# Mutations in a nanobody modelled against an AraC family regulator

The starting design, a 112-residue nanobody (VHH), had no reliably predicted position on its target, an AraC family transcriptional regulator from Cyanophyceae. All structures were computed rather than measured, and each outcome came from comparing predicted interfaces.

Target sequence, possibly a single domain: MTDQPSLFLKKEWQDITVEYGLLESVGDFEFAMPKHAISVAFIPHDRVTWSVDGRKQTTALPAGSAFLYSDREFVWHHREKASEYVTLYLDPDYLKQTAVENNLPSETRLTHRVIFPDPTITQVTH

Starting nanobody: EVQLVESGGGLVQAGGSLRLSCVASGITIERLVLAWYRQPPGNERDWVATIVLQLTLYADSVKGRFTVSRDNAKNTLYLQMNSLEPEDTATYYCWDILGDIWGQGTLVTVSS

Computed backbone of the complex, before any changes:
């Protein structure tokens, strides 16, 4: 099922695109991100299920949690509520600059994962 | 090394105001995805606000009372808190979401 957002804002900067919107549909969704991305979700969910490398994971999603996406990685996602979100699409130049600023290899890539707002739950991948 | 350092917490009467600061070093905040979270005593961290470039978003419980802003020249994120209530008592943290880096927190106590 392809998801169709109600977009409130889409703005482009030189190496970053920001999208703010609302995904009102619930159920199962499949998509591939065209770029590396970070999405921040603002509606809390008691239960969200997603697929990482073909394996399903289910967890509560507190408000402000983030999803990281690798470019062109196929993602399956299940939600039981609407999702108000911000997605930051990252050009390769932005990732290179950010990696260098954090003393990481310039070819560092994002991996598909969820980052929770509790440092004891989530390990950071850069 | 990237660090975030919060400051500006303290004791304030209900109805009062405080401005919290989060100073970044080792990274430029202008292009970051940054958030404020708070941890009330004995509770889990709650989302307060997120800033992405020029876009700001707030939890329902703080809308209209709290404002996030950024001073790129000072590499500092601010949280202006007005009309404070005792329920706002918490340790406030800034969070660099992409880097998963937290500050050490600053305590805000709002008395009746």
């Amino acid at each position: 099922m392809t998801d169709q957002p109600s977009l409130f804002l889409k703005k482009e900067w030189q190496d970053i695109t920001v999208e703010y919107g609302l995904l009102e549909s619930v159920g199962d969704f499949e998509f591939a991100m065209p770029k590396h991305a970070i999405s921040v979700a603002f509606i809390p969910h008691d239960r969200v299920t997603w697929s990482v490398d073909g394996r399903k994971q289910t967890t509560a999603l507190p408000a402000g949690s983030a999803f990281l996406y690798s470019d062109r990685e196929f993602v399956w996602h299940h939600r039981e509520k609407a999702s108000e979100y911000v997605t930051l699409y990252l050009d390769p130049d932005y990732l290179k600059q950010t990696a260098v600023e954090n003393n990481l290899p310039s070819e560092t890539r994002l991996t598909h994962r969820v980052i929770f707002p509790d440092p004891t739950i989530t390990q950071v991948t850069h | 090394e990237v660090q975030l350092v919060e400051s500006g917490g303290g004791l304030v009467q209900a109805g009062g105001s405080l401005r919290l600061s989060c100073v970044a070093s080792g990274i430029t905040i202008e292009r970051l995805v940054l958030a404020w979270y708070r941890q009330p005593p004995g509770n889990e961290r709650d989302w307060v606000a997120t800033i992405v470039l020029q876009l700001t978003l707030y939890a329902d419980s703080v809308k209209g009372r709290f404002t996030v802003s950024r001073d790129n020249a000072k590499n500092t994120l601010y949280l202006q808190m007005n009309s404070l209530e005792p329920e706002d008592t918490a340790t406030y943290y800034c969070w660099d979401i992409l880097g998963d880096i937290w500050g050490q927190g600053t305590l805000v106590t709002v008395s009746s």

Numbering is sequential along each chain, not by an antibody scheme. Residues belong to the binder unless assigned to the target. Each design was built on the incumbent, the best design up to that point.

## Design 1: L53→R

L53 in CDR2, which had no assignable contacts, became a positively charged arginine. With L53→R introduced, predicted affinity held about steady. The binder still lacked a dependable placement, and the mutation was dropped.

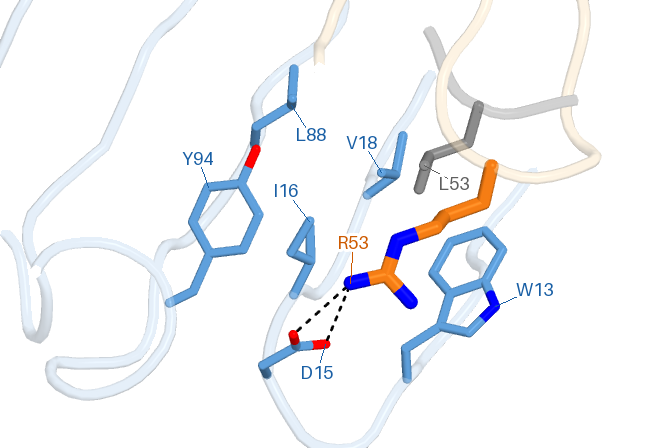
L53→R near target W13, D15 and I16, with the old side chain gray, the new one orange and target residues blue. In every panel, a dashed line is a polar contact in that particular model; a bond that most other predictions lack is treated as absent in the text.

## Design 2: T50→Y + L57→E

Two CDR2 residues without known partners received an aromatic ring and a negative charge, respectively. Relative to the incumbent, the pair lowered predicted affinity. No reliable pose emerged to explain why.

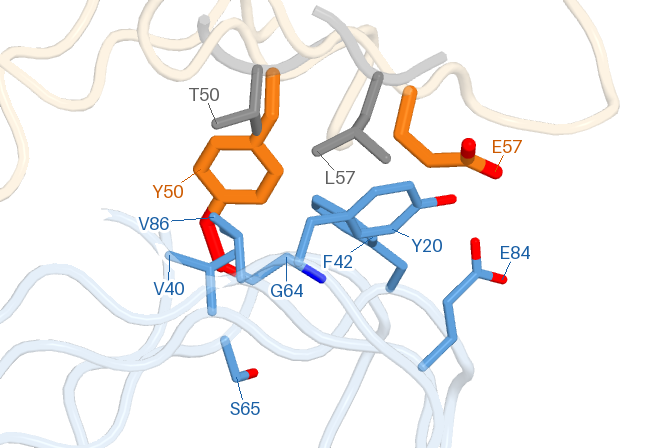
T50→Y + L57→E near target Y20, V40 and F42.

## Design 3: G26→Q + L57→I + D100→F

One residue changed in each CDR, none with established contacts. In the presence of these mutations, modelled binding appeared greatly enhanced, and this design became the incumbent. The binder now adopted a defined pose, with I57 against target Y20 and F42, F100 against target I38 and L68, and Q26 making no consistent contact. Hydrophobic packing plausibly helped, although this comparison could not apportion credit.

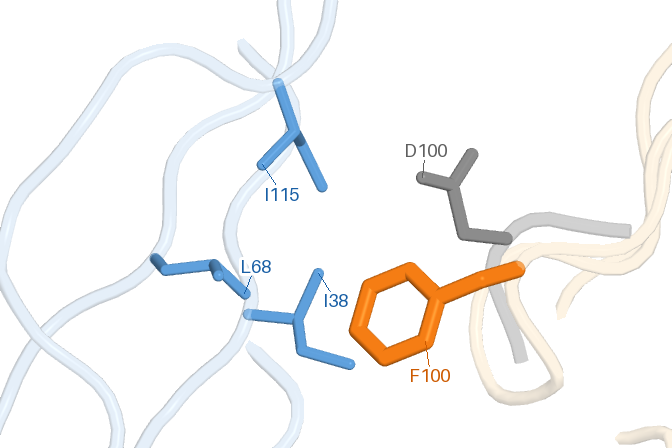
D100→F near target I38, L68 and I115, with the old binder superposed on the new pose.

## Design 4: I29→V + L32→A

Two CDR1 side chains without persistent target contacts were shortened. The variant's predicted grip was looser than before, and it was discarded. The pose shifted: A32 grazed target Y94, R31 engaged that same tyrosine, and V52 reached target L88. Meanwhile L53 left target L9 and K11, and Y37 left target G64. This mixed exchange offered no clear cause.

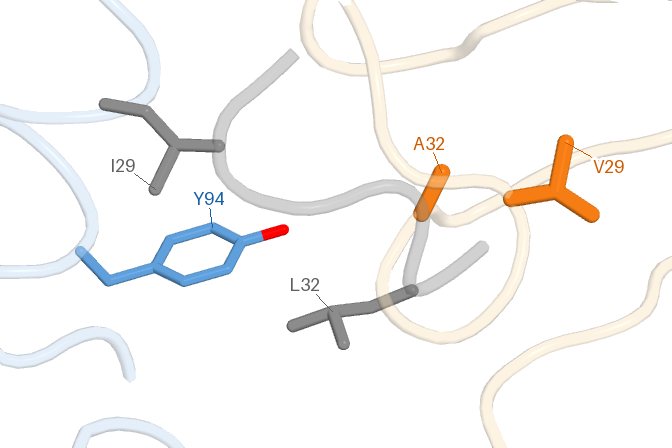
I29→V + L32→A near target Y94, with the old binder superposed on the new pose.

## Design 5: V52→I + I57→Q + I97→L

In CDR2, V52 had touched target V86, and I57 target Y20 and F42; in CDR3, I97 had touched target V40. With the mutations introduced, computed affinity was essentially unchanged, and the incumbent stayed. Q57 hydrogen-bonded to target Y20 and E84 while still meeting F42. I52 added target Y20 and F42, and L97 added target I38 and L88. These gains may have offset the cost of burying a polar amide.

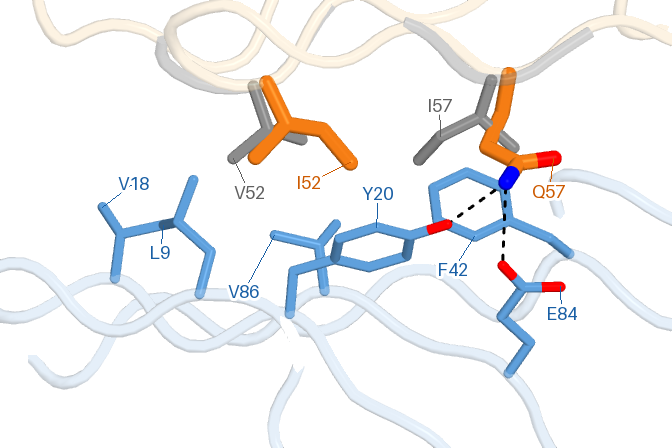
V52→I + I57→Q near target Y20, F42, E84 and V86.

## Design 6: L32→I + V52→L + I57→Y

L32 had no steady partner, whereas V52 lay against target V86 and I57 against target Y20 and F42. With the incumbent as baseline, the combination sharply lowered predicted affinity. Y57 kept the same partners and L52 added target V18, but Y37 lost target G64 and W95 lost target A66. The bulkier CDR2 residues may have pried neighboring surfaces apart.

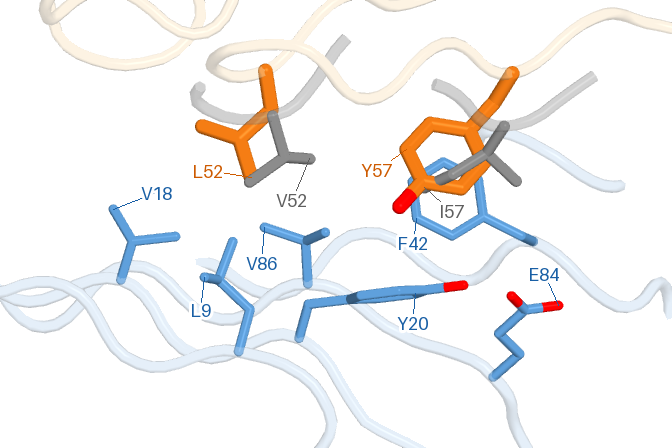
V52→L + I57→Y near target V18, Y20, F42 and V86.

## Design 7: T50→I

T50 in CDR2 had rested on target F42. In the presence of T50→I, modelled binding appeared greatly diminished. The defined pose disappeared, suggesting that this site needed threonine's small size or its hydroxyl.

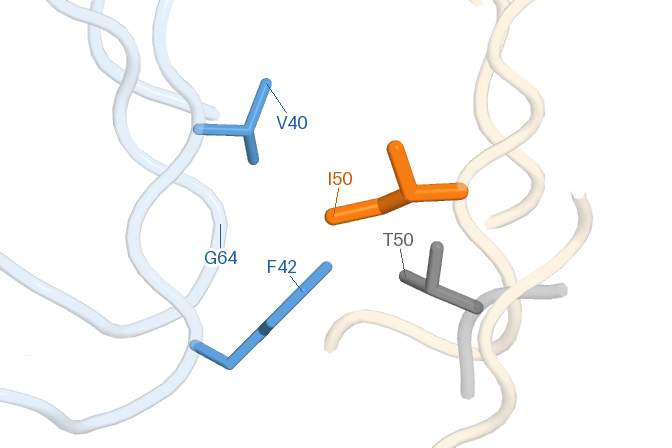
T50→I near target V40, F42 and G64.

## Design 8: E30→I

E30 in CDR1 had only brushed target W13. The E30→I variant's predicted grip was about as tight as before, so it was not retained. I30 found no stable partner. In a shifted pose, L32, Y37 and V52 gained target Y94, A63 and L88, respectively, perhaps balancing lost contacts with target L9, K11 and G64.

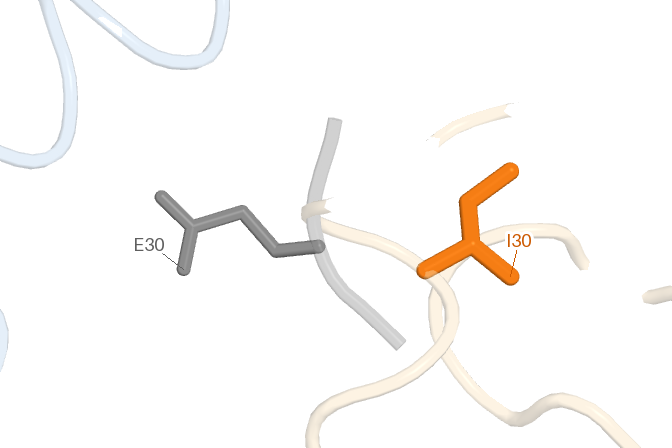
E30→I, with the old binder superposed on the new pose.

## Design 9: I57→L

I57, which lay against target Y20 and F42, reverted to leucine. With I57→L introduced, predicted affinity fell steeply. Leucine touched the same rings, although the pose moved. The contacts alone did not explain the loss; because the residues are isomers, side-chain shape probably mattered.

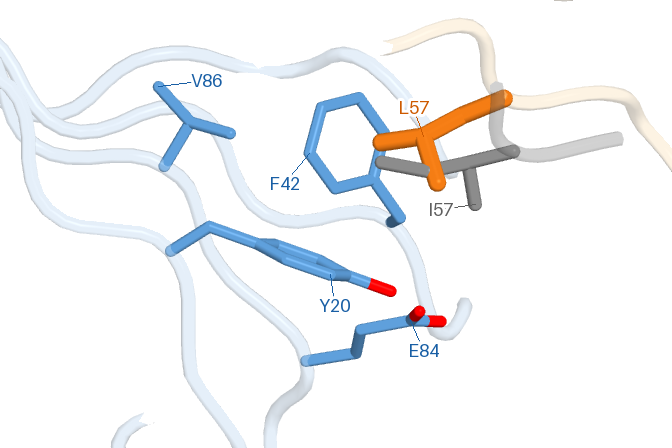
I57→L near target Y20, F42, E84 and V86.

## Design 10: L53→G + I57→L + F100→D

L53 had contacted target L9, K11 and W13; I57, target Y20 and F42; and F100, target I38 and L68. Against the incumbent, these mutations greatly reduced computed affinity. The binder could no longer be placed reliably. I57→L had been damaging alone, so the other mutations could not be judged.

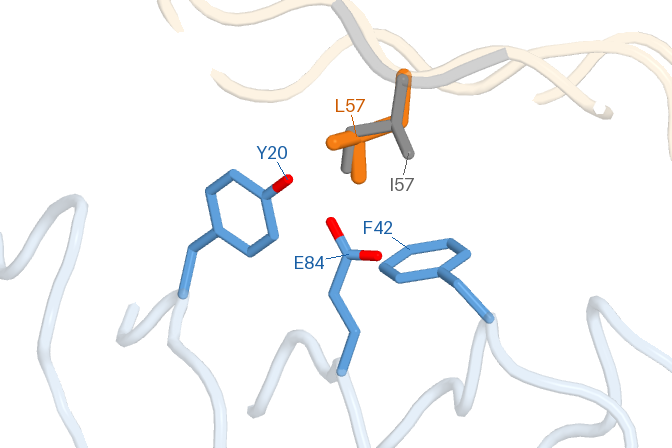
I57→L near target Y20, F42 and E84, with the variant superposed on the earlier pose.

## Design 11: L53→Q + F100→D

Polar residues replaced L53, beside target L9, K11 and W13, and F100, beside target I38 and L68. In their presence, predicted binding appeared much weaker. No dependable pose remained, possibly because two nonpolar patches were removed together.

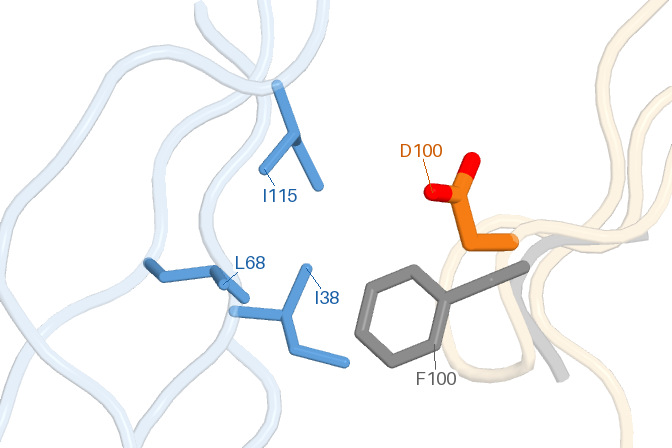
F100→D near target I38, L68 and I115, with the variant superposed on the earlier pose.

## Design 12: T50→I + L53→T + L55→Q

Within CDR2, T50 had met target F42; L53, target L9, K11 and W13; and L55, target L9 and Y20. The variant's modelled grip was far looser than before. Its placement became uncertain, as with T50→I alone, leaving the cost of losing the leucines unresolved.

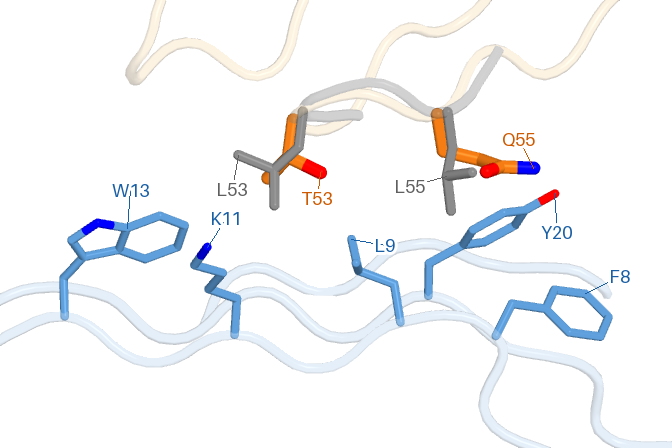
L53→T + L55→Q near target L9, K11, W13 and Y20, with the variant superposed on the earlier pose.

## Design 13: T50→F + L55→F + L98→I

T50 had adjoined target F42, L55 target L9 and Y20, and L98 in CDR3 target I16, L88 and Y94. With these mutations introduced, expected affinity dropped sharply. No trustworthy pose was found. Crowding at position 50 would fit the earlier substitutions there, but the other changes may have contributed.

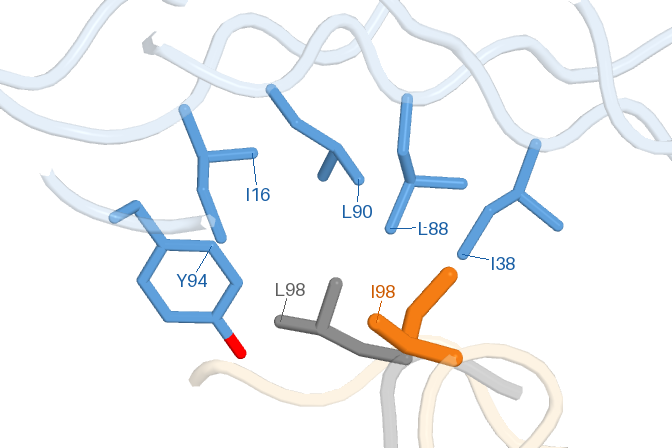
L98→I near target I16, L88 and Y94, with the variant superposed on the earlier pose.

## Design 14: L32→A + L53→P

L32 had lacked a consistent partner, while L53 had touched target L9, K11 and W13. Relative to the incumbent, still design 3, the pair raised predicted affinity and was carried forward. The binder repositioned, with P53 against target W13 and I16 and A32 grazing target Y94. Q26 and T28 formed hydrogen bonds to target E101, and V2 reached target N102, while contacts from V33, Y37 and W95 were lost. Proline may have stiffened CDR2 while presenting its ring to the tryptophan, but neither mutation was tested alone.

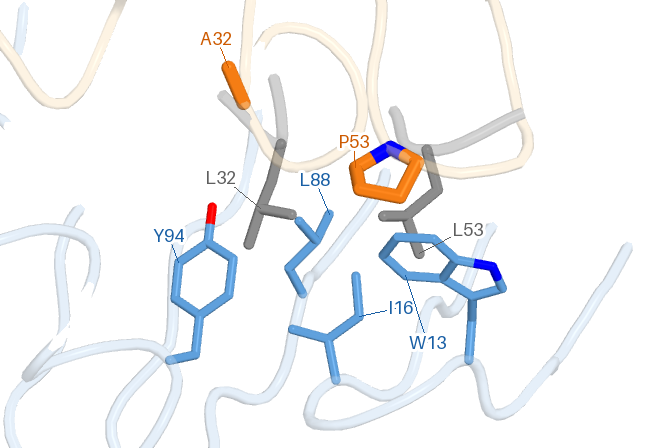
L32→A + L53→P near target W13, I16 and Y94, with the old binder superposed on the new pose.

## Design 15: E30→L + P53→T

In the new incumbent, both residues lay against target W13, and P53 also met target I16. With both replaced, computed binding appeared greatly diminished. L30 had no lasting contact and T53 retained only target W13. R31 lost that tryptophan, Q54 lost target K11, and Q26 lost its bond to target E101. Disrupted packing around the tryptophan was a likely cause.

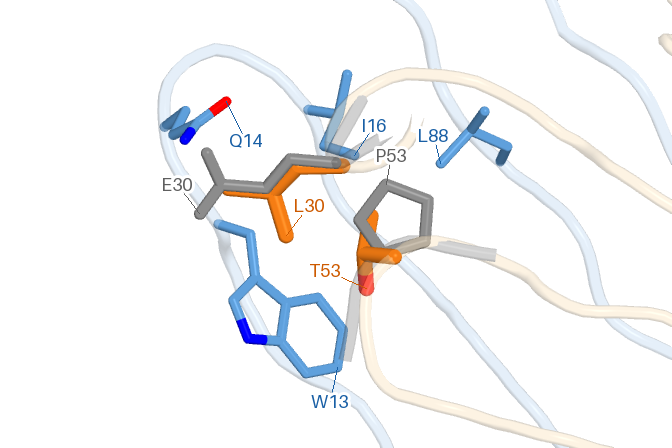
E30→L + P53→T near target W13 and I16.

## Design 16: R31→S + I97→L

R31 in CDR1 had engaged target W13, Y94 and Q97 and formed a salt bridge with target D15; I97 had touched target I38. The variant's predicted grip was looser than the incumbent's. S31 kept target W13 and a backbone hydrogen bond to target Y94 but lost the salt bridge and target Q97, while L97 moved to target A66. Losing arginine's reach and charge probably contributed.

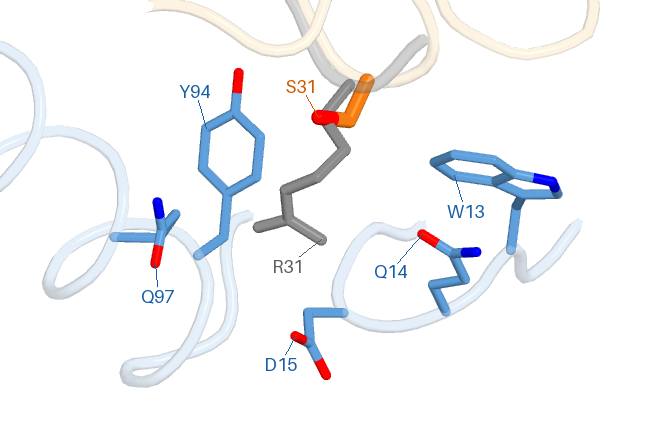
R31→S near target W13, D15, Y94 and Q97.

## Design 17: L98→F

L98 had rested against target I38. With L98→F introduced, predicted affinity held roughly steady, and leucine was kept. The ring additionally reached target T98 and L110, suggesting room for bulk but little reward for it.

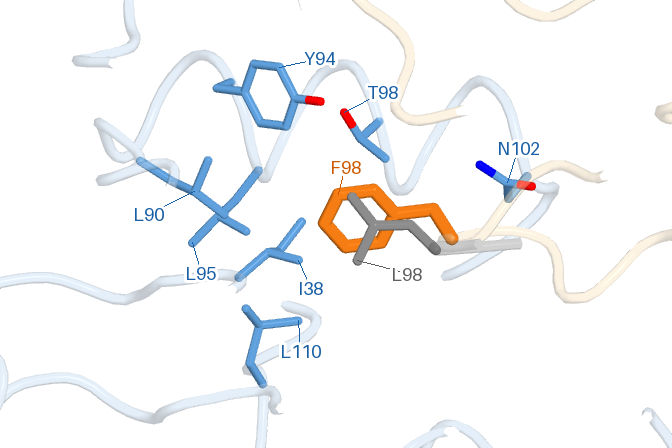
L98→F near target I38, T98 and L110.

## Design 18: F100→D

F100, which in this pose touched target I115, reverted to aspartate. With the incumbent as baseline, F100→D raised predicted affinity and was retained. D100 still touched target I115, and I57 gained target V86. Having left target I38 and L68, position 100 may have become more exposed and better suited to a charge, although the contacts did not establish this.

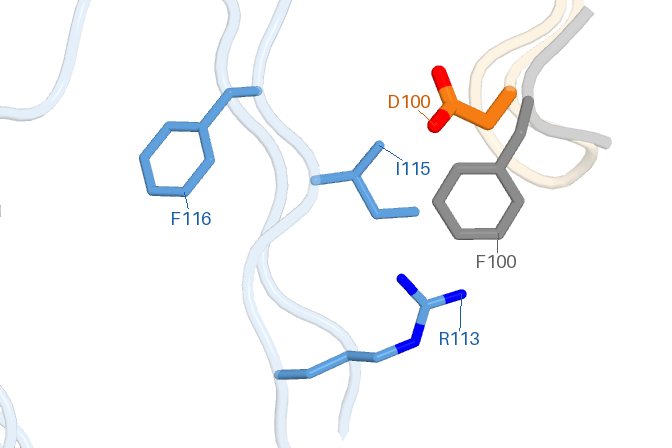
F100→D near target R113, I115 and F116.

## G26→Q + L32→A + L53→P + L57→I

Design 18, with these four net mutations, was the best overall. It had a confidently modelled interface and far stronger predicted binding than the start.

Final nanobody: EVQLVESGGGLVQAGGSLRLSCVASQITIERAVLAWYRQPPGNERDWVATIVPQLTIYADSVKGRFTVSRDNAKNTLYLQMNSLEPEDTATYYCWDILGDIWGQGTLVTVSS

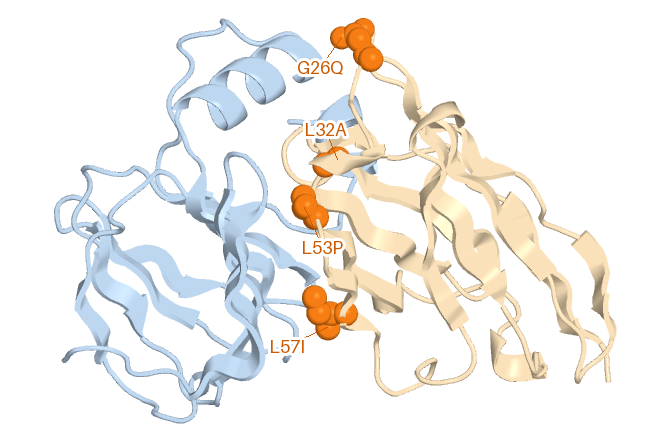
The final complex, with the target pale blue, the binder pale orange and side chains differing from the start as orange spheres.

The predictions favored a closely fitted, mostly nonpolar CDR2 on the target's strands: small T50 against target V40 and F42, β-branched I57 against target Y20, F42 and V86, and P53, introduced with A32, against target W13 and I16. CDR1 supplied polar contacts, with Q26, T28 and the long, cationic R31 all engaging target E101 on a helix. Aromatic Y37, W47, W95 and W102, never varied, covered the surface around target A63 and P117.

The predictions disfavored larger residues at position 50, leucine at 57, and combinations that placed leucine at 52 with tyrosine at 57, shortened R31, or replaced E30 and P53. Extra aromatic bulk in CDR3 was unnecessary in the later pose, where leucine sufficed at 98 and aspartate was preferred to phenylalanine at 100.